# Tuning a minibinder against a bacterial DNA repair methyltransferase

The starting design is a 64-residue helical minibinder that rests mainly on its third helix, with some help from the second. Its target is a bacterial methylated-DNA--[protein]-cysteine S-methyltransferase. All structures and binding outcomes here come from computer prediction, not experiment.

Target sequence: MLGCITFIKNVKKNSFAERVRDAVRQIPRGETRSYREVARAIGHPGAARAVGTVMKNNHDLSVPCHRVIRANGEIGGFNRGGSEAKKKLLKLESAI

Starting binder: QSLSELEKRFEELSKKYLKNGSKKIRRIVRQYRREVRKLRKNGKSPERLRDILEQVLIMAESMQ

Backbone model:
């Protein structure tokens, strides 16, 4: 009885994309993480590019995609107004 | 800037673009108005609403 409901919830909650979004939601205002750090945090340390793809395709405004930057400190892209908008958001949050 | 000031700016910007914006811009503004109302209705934290309003306002500035 319980196994069927638990299985359905686990499959939906544990998708790679949803794990990425959940990890990014945990980044506080005023902080950043690298794509690599996010990948590592969700147990996929080689998946930094895949994390970037999830962020690029993300349309959920509750996910603070602008807080994920490149490991070398470069801002990177942002699907909500480009790197200039991302930089402005990070400066507004005192994250950079 | 306070959350209430951000909400006022969002409402003013939304009215402006809904009245005078292109078809594409009006569609985007309606989408974001729906998302903001959804967050208010669900009782989401003020910090989450602030994050979203700031994203929308800065993206809108980049469109000008």
């Amino acid at each position: 009885m319980l196994g069927c409901i638990t299985f359905i919830k686990n499959v939906k909650k544990n998708s790679f994309a949803e794990r990425v979004r959940d990890a990014v939601r945990q980044i506080p205002r005023g902080e950043t993480r690298s794509y690599r750090e996010v990948a590592r945090a969700i147990g996929h340390p080689g998946a930094a590019r895949a994390v970037g793809t999830v962020m690029k395709n993300n349309h959920d405004l509750s996910v603070p995609c602008h807080r994920v930057i490149r490991a070398n400190g470069e801002i990177g892209g942002f699907n909500r107004g480009g790197s200039e908008a991302k930089k402005k958001l990070l400066k507004l949050e005192s994250a950079i | 800037q306070s959350l209430s000031e951000l909400e006022k700016r969002f409402e003013e910007l939304s009215k402006k673009y809904l009245k005078n914006g292109s078809k594409k811009i009006r569609r985007i503004v309606r989408q974001y108005r729906r998302e903001v109302r959804k967050l208010r209705k669900n009782g989401k934290s003020p910090e989450r609403l602030r994050d979203i309003l700031e994203q929308v306002l800065i993206m809108a500035e980049s469109m000008q």

Along helix 3, the binder's Asp51 forms salt bridges with target Arg29 and Arg67, and Glu54 also pairs with Arg29. Gln55 hydrogen-bonds to the backbone of target Leu61, a loop residue whose side chain meets binder Tyr32 and Ile52. Further along, binder Ile58 lies against target Ala85, Lys88 and Leu89, while Met59 rests on target Arg80.

## Y32I/I58Q/S62Y

Binder Tyr32 contacts target Leu61, Ile58 covers the patch around target Ala85, and binder Ser62 grazes target Gly81. Replacing them together is predicted to be very harmful to binding. The variant has no reliable docked position, so its contacts cannot be read. A polar glutamine on a greasy patch or a bulky tyrosine in a tight spot could be responsible, but no change is isolated. The starting design stays.

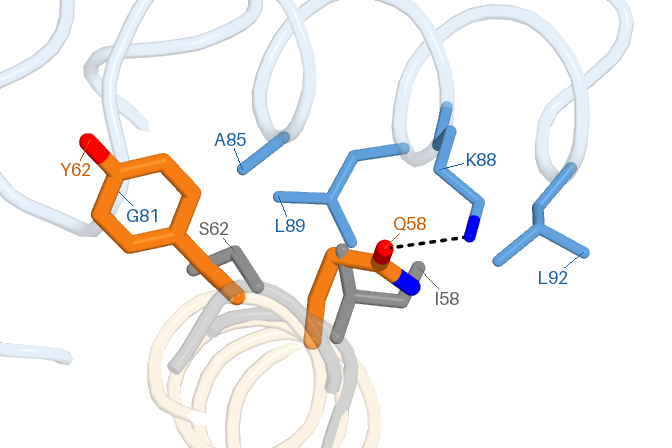
I58Q and S62Y near target Gly81, Ala85, Lys88 and Leu89, with old side chains in gray, new ones in orange and target residues in blue. Only one of the repeated predictions is pictured each time, with dashes for its possible hydrogen bonds; the text follows the consensus of the predictions, so the two can differ.

## I52A

Binder Ile52 sits against target Leu61. With alanine there, the binder is predicted to hold the target more tightly, and this becomes the best design so far. Ala52 still touches Leu61, and binder Val56 now joins it, although binder Arg48 loses its hydrogen bond to the backbone of target Ser62. The smaller side chain probably lets the leucine settle better against helix 3.

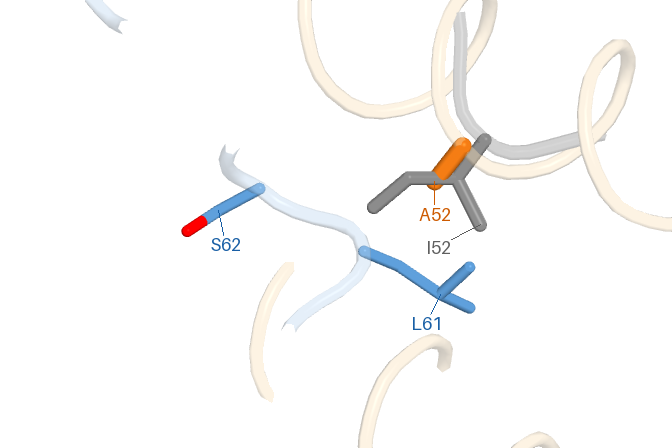
I52A beside target Leu61 and Ser62.

## Q55M

Binder Gln55 hydrogen-bonds to target Arg80 and the Leu61 backbone, and leans on His66 and Leu89. With Q55M in place, the predicted binding is plausibly worse, so glutamine stays. Methionine contacts target Leu61, His66 and Leu89 but makes neither hydrogen bond. In this setting, nonpolar contact apparently does not repay the loss.

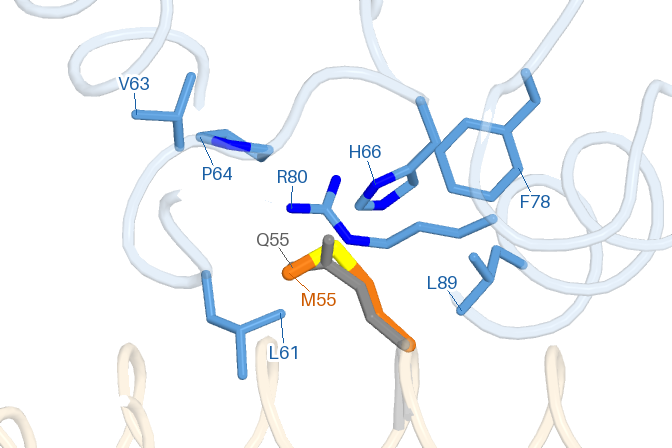
Q55M among target Leu61, His66, Arg80 and Leu89.

## M59Q

Binder Met59 lies along target Arg80. The M59Q variant looks like a weaker binder in the prediction than the best design so far, and it is set aside. Gln59 still touches Arg80 but forms no hydrogen bond, so it may be paying to shed water from its amide with little in return.

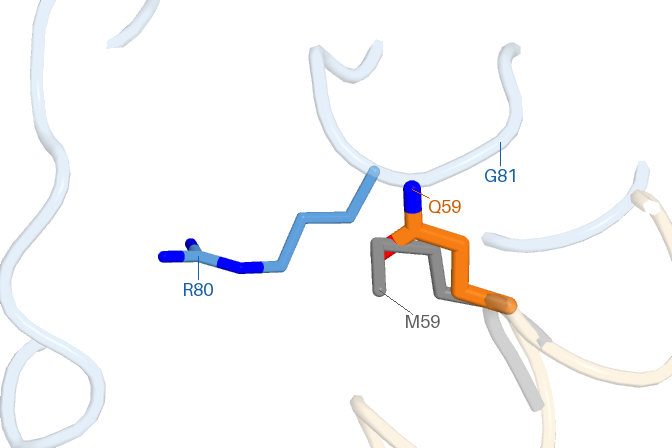
M59Q next to target Arg80 and Gly81.

## Y32F

This change removes the hydroxyl from binder Tyr32, which contacts target Leu61. It likely leaves predicted binding neither tighter nor looser. Phenylalanine keeps the same contact, suggesting that the hydroxyl adds little. Tyrosine stays.

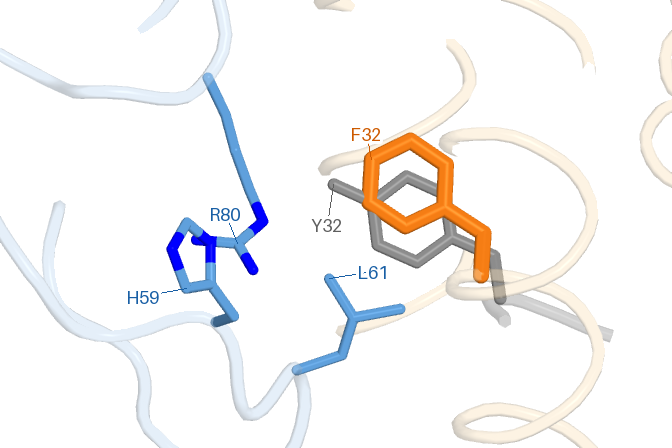
Y32F near target His59, Leu61 and Arg80.

## E35Q

Binder Glu35, on helix 2, touches target Leu61 and hydrogen-bonds to its backbone, while sitting close to the negatively charged target Asp60. E35Q is predicted to benefit binding and is carried forward with I52A. Glutamine keeps the Leu61 contacts and adds a hydrogen bond to the backbone of target His59. The likely explanation is that an amide of nearly the same shape removes the repulsion and can donate hydrogen bonds to the loop's carbonyls.

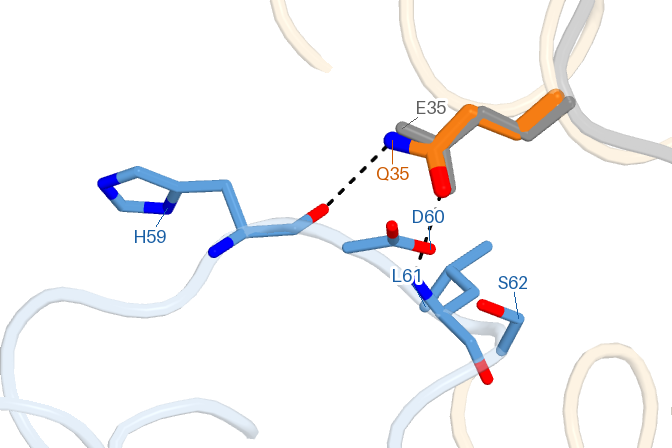
E35Q against target His59, Asp60, Leu61 and Ser62.

## L39R

Binder Leu39, also on helix 2, only brushes target Ser62. Once arginine replaces it, the modelled binding is much looser, and the change is dropped. Yet Arg39 forms a salt bridge with target Asp60 and contacts Ser62, while binder Tyr32 gains a hydrogen bond to target His59 and Gln55 comes against Leu61. These gains do not explain the result. Leucine may matter for holding the binder's own helices together.

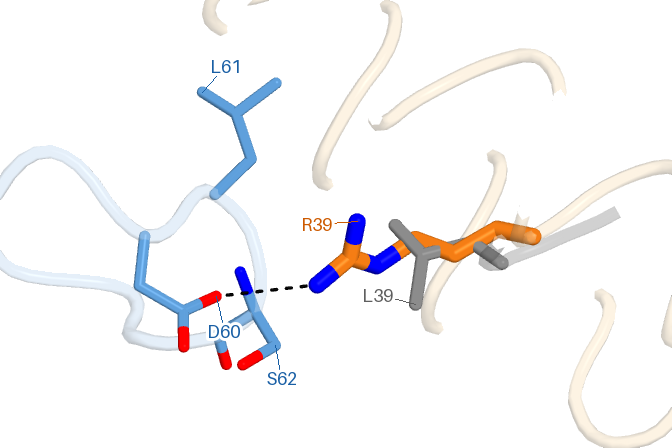
L39R near target Asp60, Leu61 and Ser62.

## L39A

Here the same leucine, with its light touch on target Ser62, is shortened to alanine. The prediction is that this plausibly binds worse, so it is not kept. Ala39 has no lasting contact with the target, though binder Gln55 again picks up target Leu61. With so little interface lost, poorer packing inside the binder is a reasonable guess.

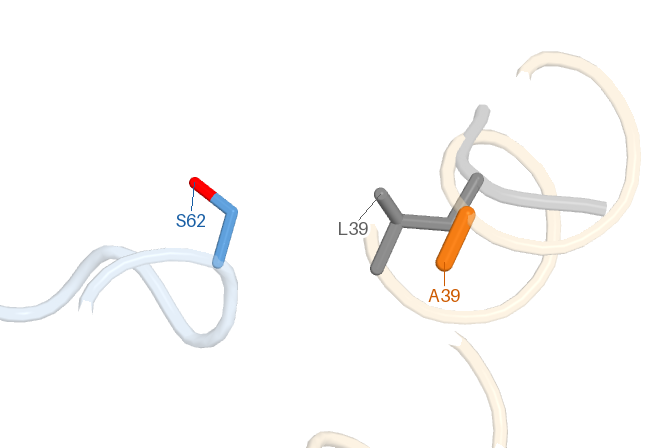
L39A beside target Ser62.

## A52G

Binder Ala52 presents its methyl group to target Leu61. The glycine variant looks like a weaker binder in the model, and alanine stays. Gly52 hardly reaches Leu61, and glycine also tends to destabilize helices. Together with I52A, this suggests that the position suits a small side chain better than a large one or none.

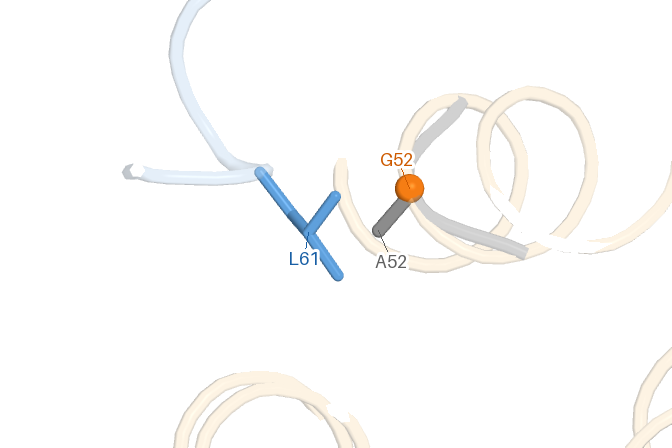
A52G facing target Leu61.

## L39E

Binder Leu39, at the edge of the interface by target Ser62, now becomes glutamate. This likely makes for looser predicted binding, and leucine is retained. Glu39 still just grazes Ser62, and binder Gln55 gains contact with target Leu61. Positive, small and negative replacements have all fared worse, which fits a structural role for leucine better than a simple charge effect.

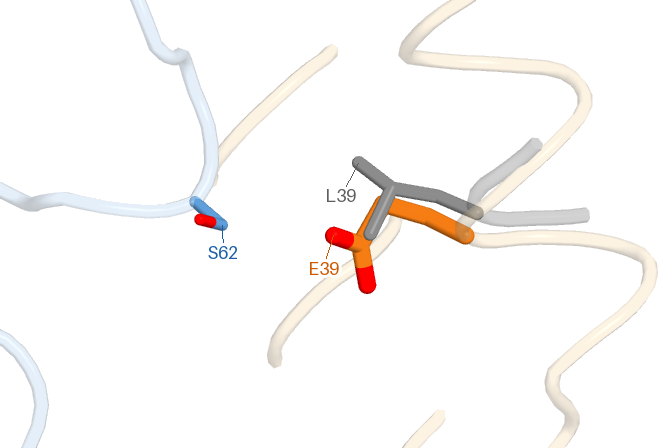
L39E beside target Ser62.

## Y32D/M59Q/S62V

Binder Tyr32 contacts target Leu61, Met59 rests on target Arg80, and binder Ser62 skims target Gly81 and Ala85. The combination is predicted to be beneficial, and all three changes join I52A and E35Q in the best design so far.

Asp32 keeps the Leu61 contact and forms a salt bridge with Arg80, which Gln59 now hydrogen-bonds to as well as touches. Val62 fits against target Glu84, Ala85 and Lys88. Meanwhile, binder Gln55 gains contact with Leu61 but gives up its Arg80 hydrogen bond and its contact with Leu89.

Since M59Q alone was unfavorable, its value may depend on its neighbors: perhaps Asp32 holds the arginine where the amide can reach it. Alternatively, the other changes may outweigh its cost. None can be credited individually.

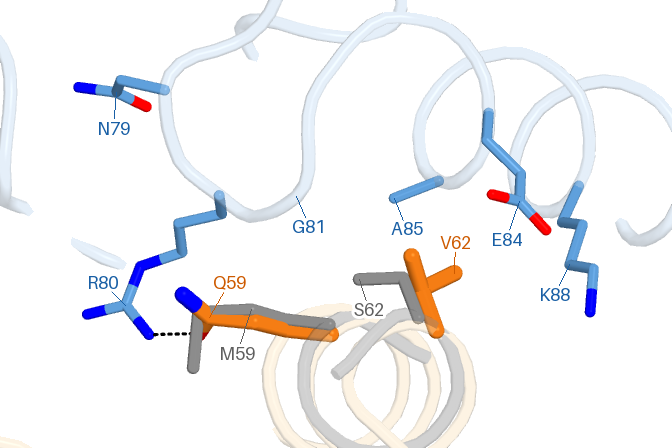
S62V and M59Q near target Arg80, Gly81, Glu84, Ala85 and Lys88.

## K38R

Binder Lys38, on helix 2, makes no sustained contact with the target. With arginine there, the binder is expected to bind as before. Arg38 does not engage the target either and carries the same charge, so little changes. Lysine stays.

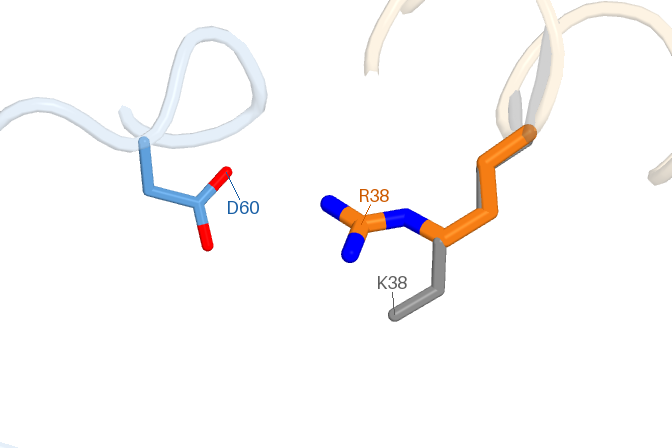
K38R with target Asp60.

## D51Q

Binder Asp51 bridges target Arg29 and Arg67, with the like-charged target Glu93 nearby. With D51Q in place, predicted binding is far worse, and the change is rejected.

The binder shifts on the target. Gln51 lands on target Ser62, binder Arg48 pairs with target Asp22, and Gln55 reaches target Pro64 and the Ser62 backbone. Binder Glu54 loses its salt bridge to target Arg29, and Gln35 loses its hydrogen bond to target Leu61. A longer, neutral side chain may fit poorly at the aspartate's site, with nothing making up for the lost bridges.

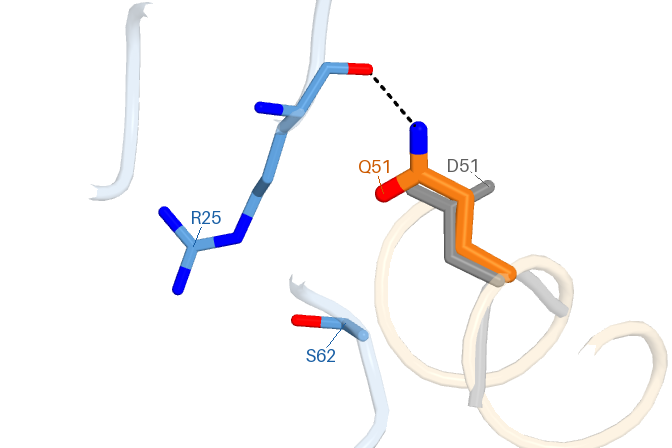
D51Q near target Arg25 and Ser62, with the old binder overlaid on the new pose.

## E61D

Binder Glu61 forms a salt bridge with target Lys88. The E61D variant looks neither better nor worse in predicted binding, and glutamate stays. The shorter aspartate makes no persistent target contact, so this bridge probably contributes little, as is common for ion pairs exposed to water.

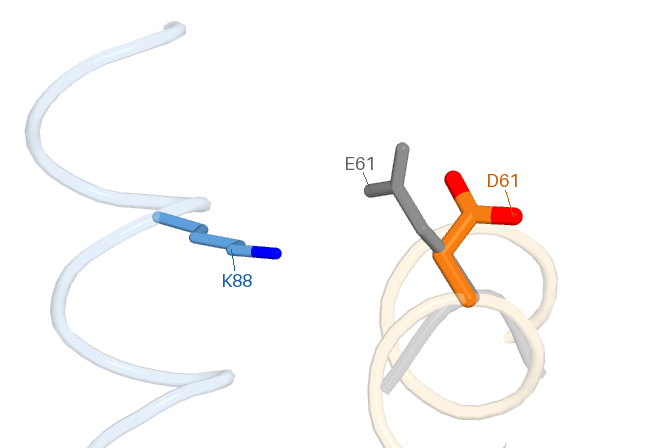
E61D near target Lys88.

## Q1P/I28V/Q55M

Binder Gln1 and Ile28 have no stable target contacts, while Gln55 touches target Leu61 and His66 and hydrogen-bonds to the Leu61 backbone. Together, these changes likely make predicted binding neither tighter nor looser, and they are not adopted.

Pro1 and Val28 remain off the interface. Met55 trades the hydrogen bond for broader contact with target Leu61, His66, Phe78 and Leu89, and binder Arg50 is no longer close to the like-charged target Arg29. Q55M may cost less than before because Gln55 no longer has an Arg80 bond to lose, though the accompanying changes cloud the comparison.

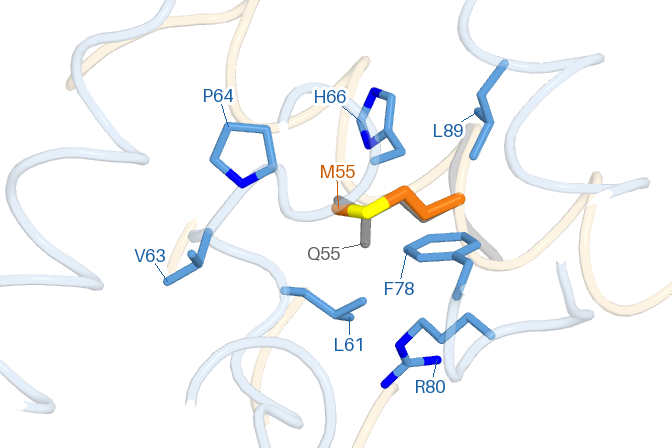
Q55M among target Leu61, His66, Phe78 and Leu89.

## D32S/A52D/E61I

Binder Asp32 pairs with target Arg80 and, like Ala52, touches target Leu61. Binder Glu61 pairs with target Lys88. Changing all three is predicted to be severely harmful, and the variant is discarded. No trustworthy pose emerges. Forcing a charged aspartate against Leu61 is a plausible cause, but the salt-bridging side chains are removed at the same time, so the blame cannot be assigned.

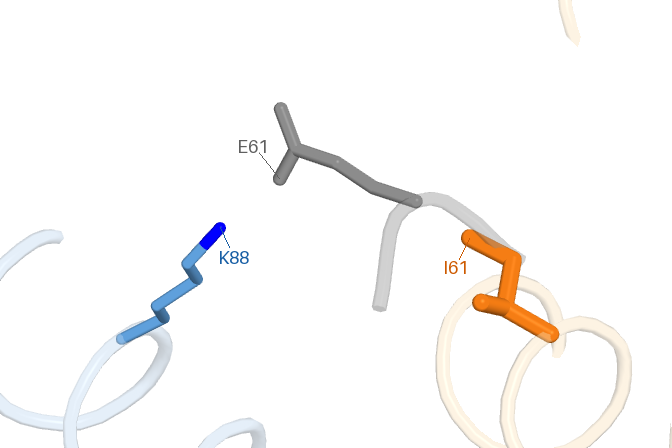
E61I near target Lys88, with the variant overlaid on the earlier design's pose.

## D51S

Binder Asp51, the partner of target Arg29 and Arg67, now becomes serine. The binder is predicted to bind much as before, and aspartate stays. Ser51 only brushes target Pro64, His66, Arg67 and Glu93, but binder Glu47 takes over the bridge to Arg67, and Gln55 regains target Leu89.

The charge at position 51 is therefore apparently dispensable. Unlike glutamine, serine may be small enough to fit while a neighboring acid compensates, and it also avoids repelling Glu93.

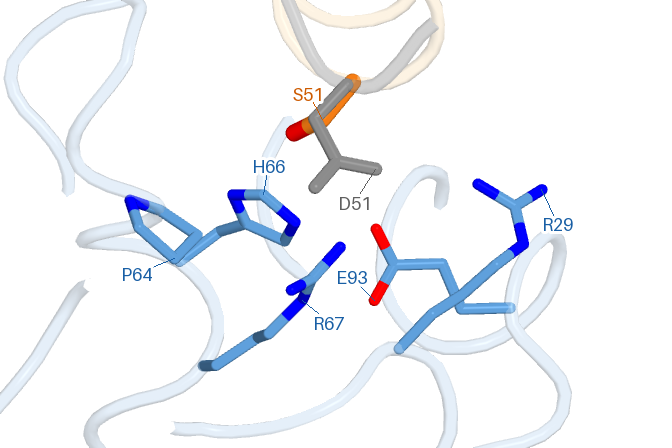
D51S among target Arg29, Pro64, His66, Arg67 and Glu93.

## V36I

Binder Val36, on helix 2, has no consistent contact with the target. With isoleucine in place, the modelled binding is plausibly the same, so valine stays. Ile36 does reach target Leu61, but that leucine is already well surrounded, and further contact may add little.

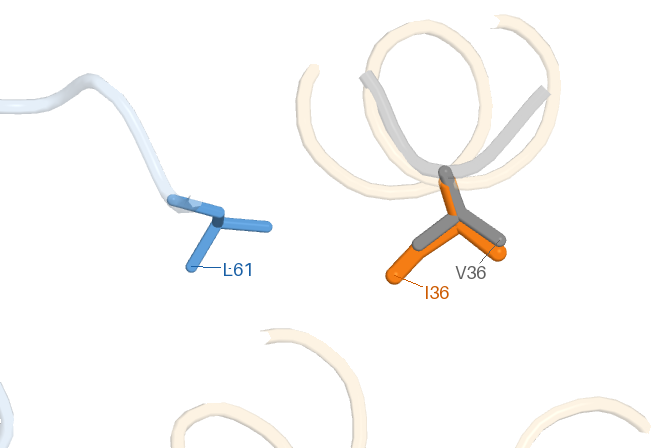
V36I next to target Leu61.

## The best design overall

The best design carries Y32D/E35Q/I52A/M59Q/S62V. It is predicted to bind far better than the starting design, and its interface is modelled with confidence.

Final binder: QSLSELEKRFEELSKKYLKNGSKKIRRIVRQDRRQVRKLRKNGKSPERLRDALEQVLIQAEVMQ

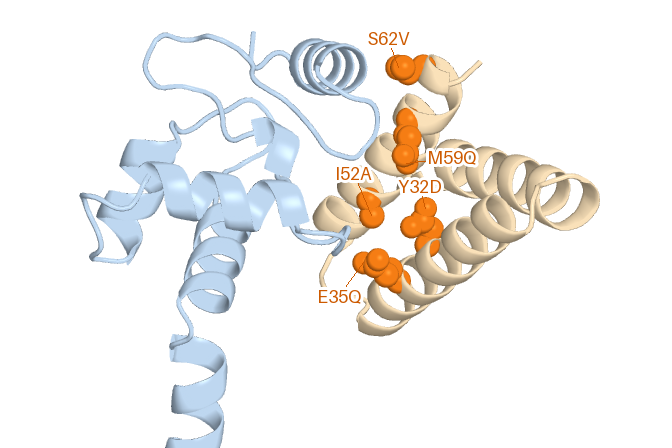
The whole final complex, with the target in pale blue, the binder in pale orange and side chains that differ from the start as orange spheres.

## What this target wants from a binder

The predictions favor a close fit around target Leu61, provided by binder positions 32, 35, 52, 55 and 56. Alanine suits position 52 better than isoleucine or glycine. At 35, a neutral amide that bonds to the loop backbone is preferred to an acid beside target Asp60. Glutamine at 55 also bonds to that backbone, and methionine offers no predicted gain there.

On the target helix bearing Ala85, Lys88 and Leu89, the favored design uses nonpolar Ile58 and Val62, while Asp32 and Gln59 give target Arg80 polar partners. The evidence for these comes from combined changes, and Gln59 alone is unfavorable. Near target Arg29 and Arg67, the predictions favor binder acids such as Asp51 and Glu54, with a short side chain at 51: serine is tolerated, but glutamine displaces the binder.

They also favor keeping binder Leu39 over a charged or small replacement, despite its slight target contact. Avoid judging a change by its salt bridges alone, since predicted binding falls sharply when Arg39 adds one and holds steady when Asp61 gives one up.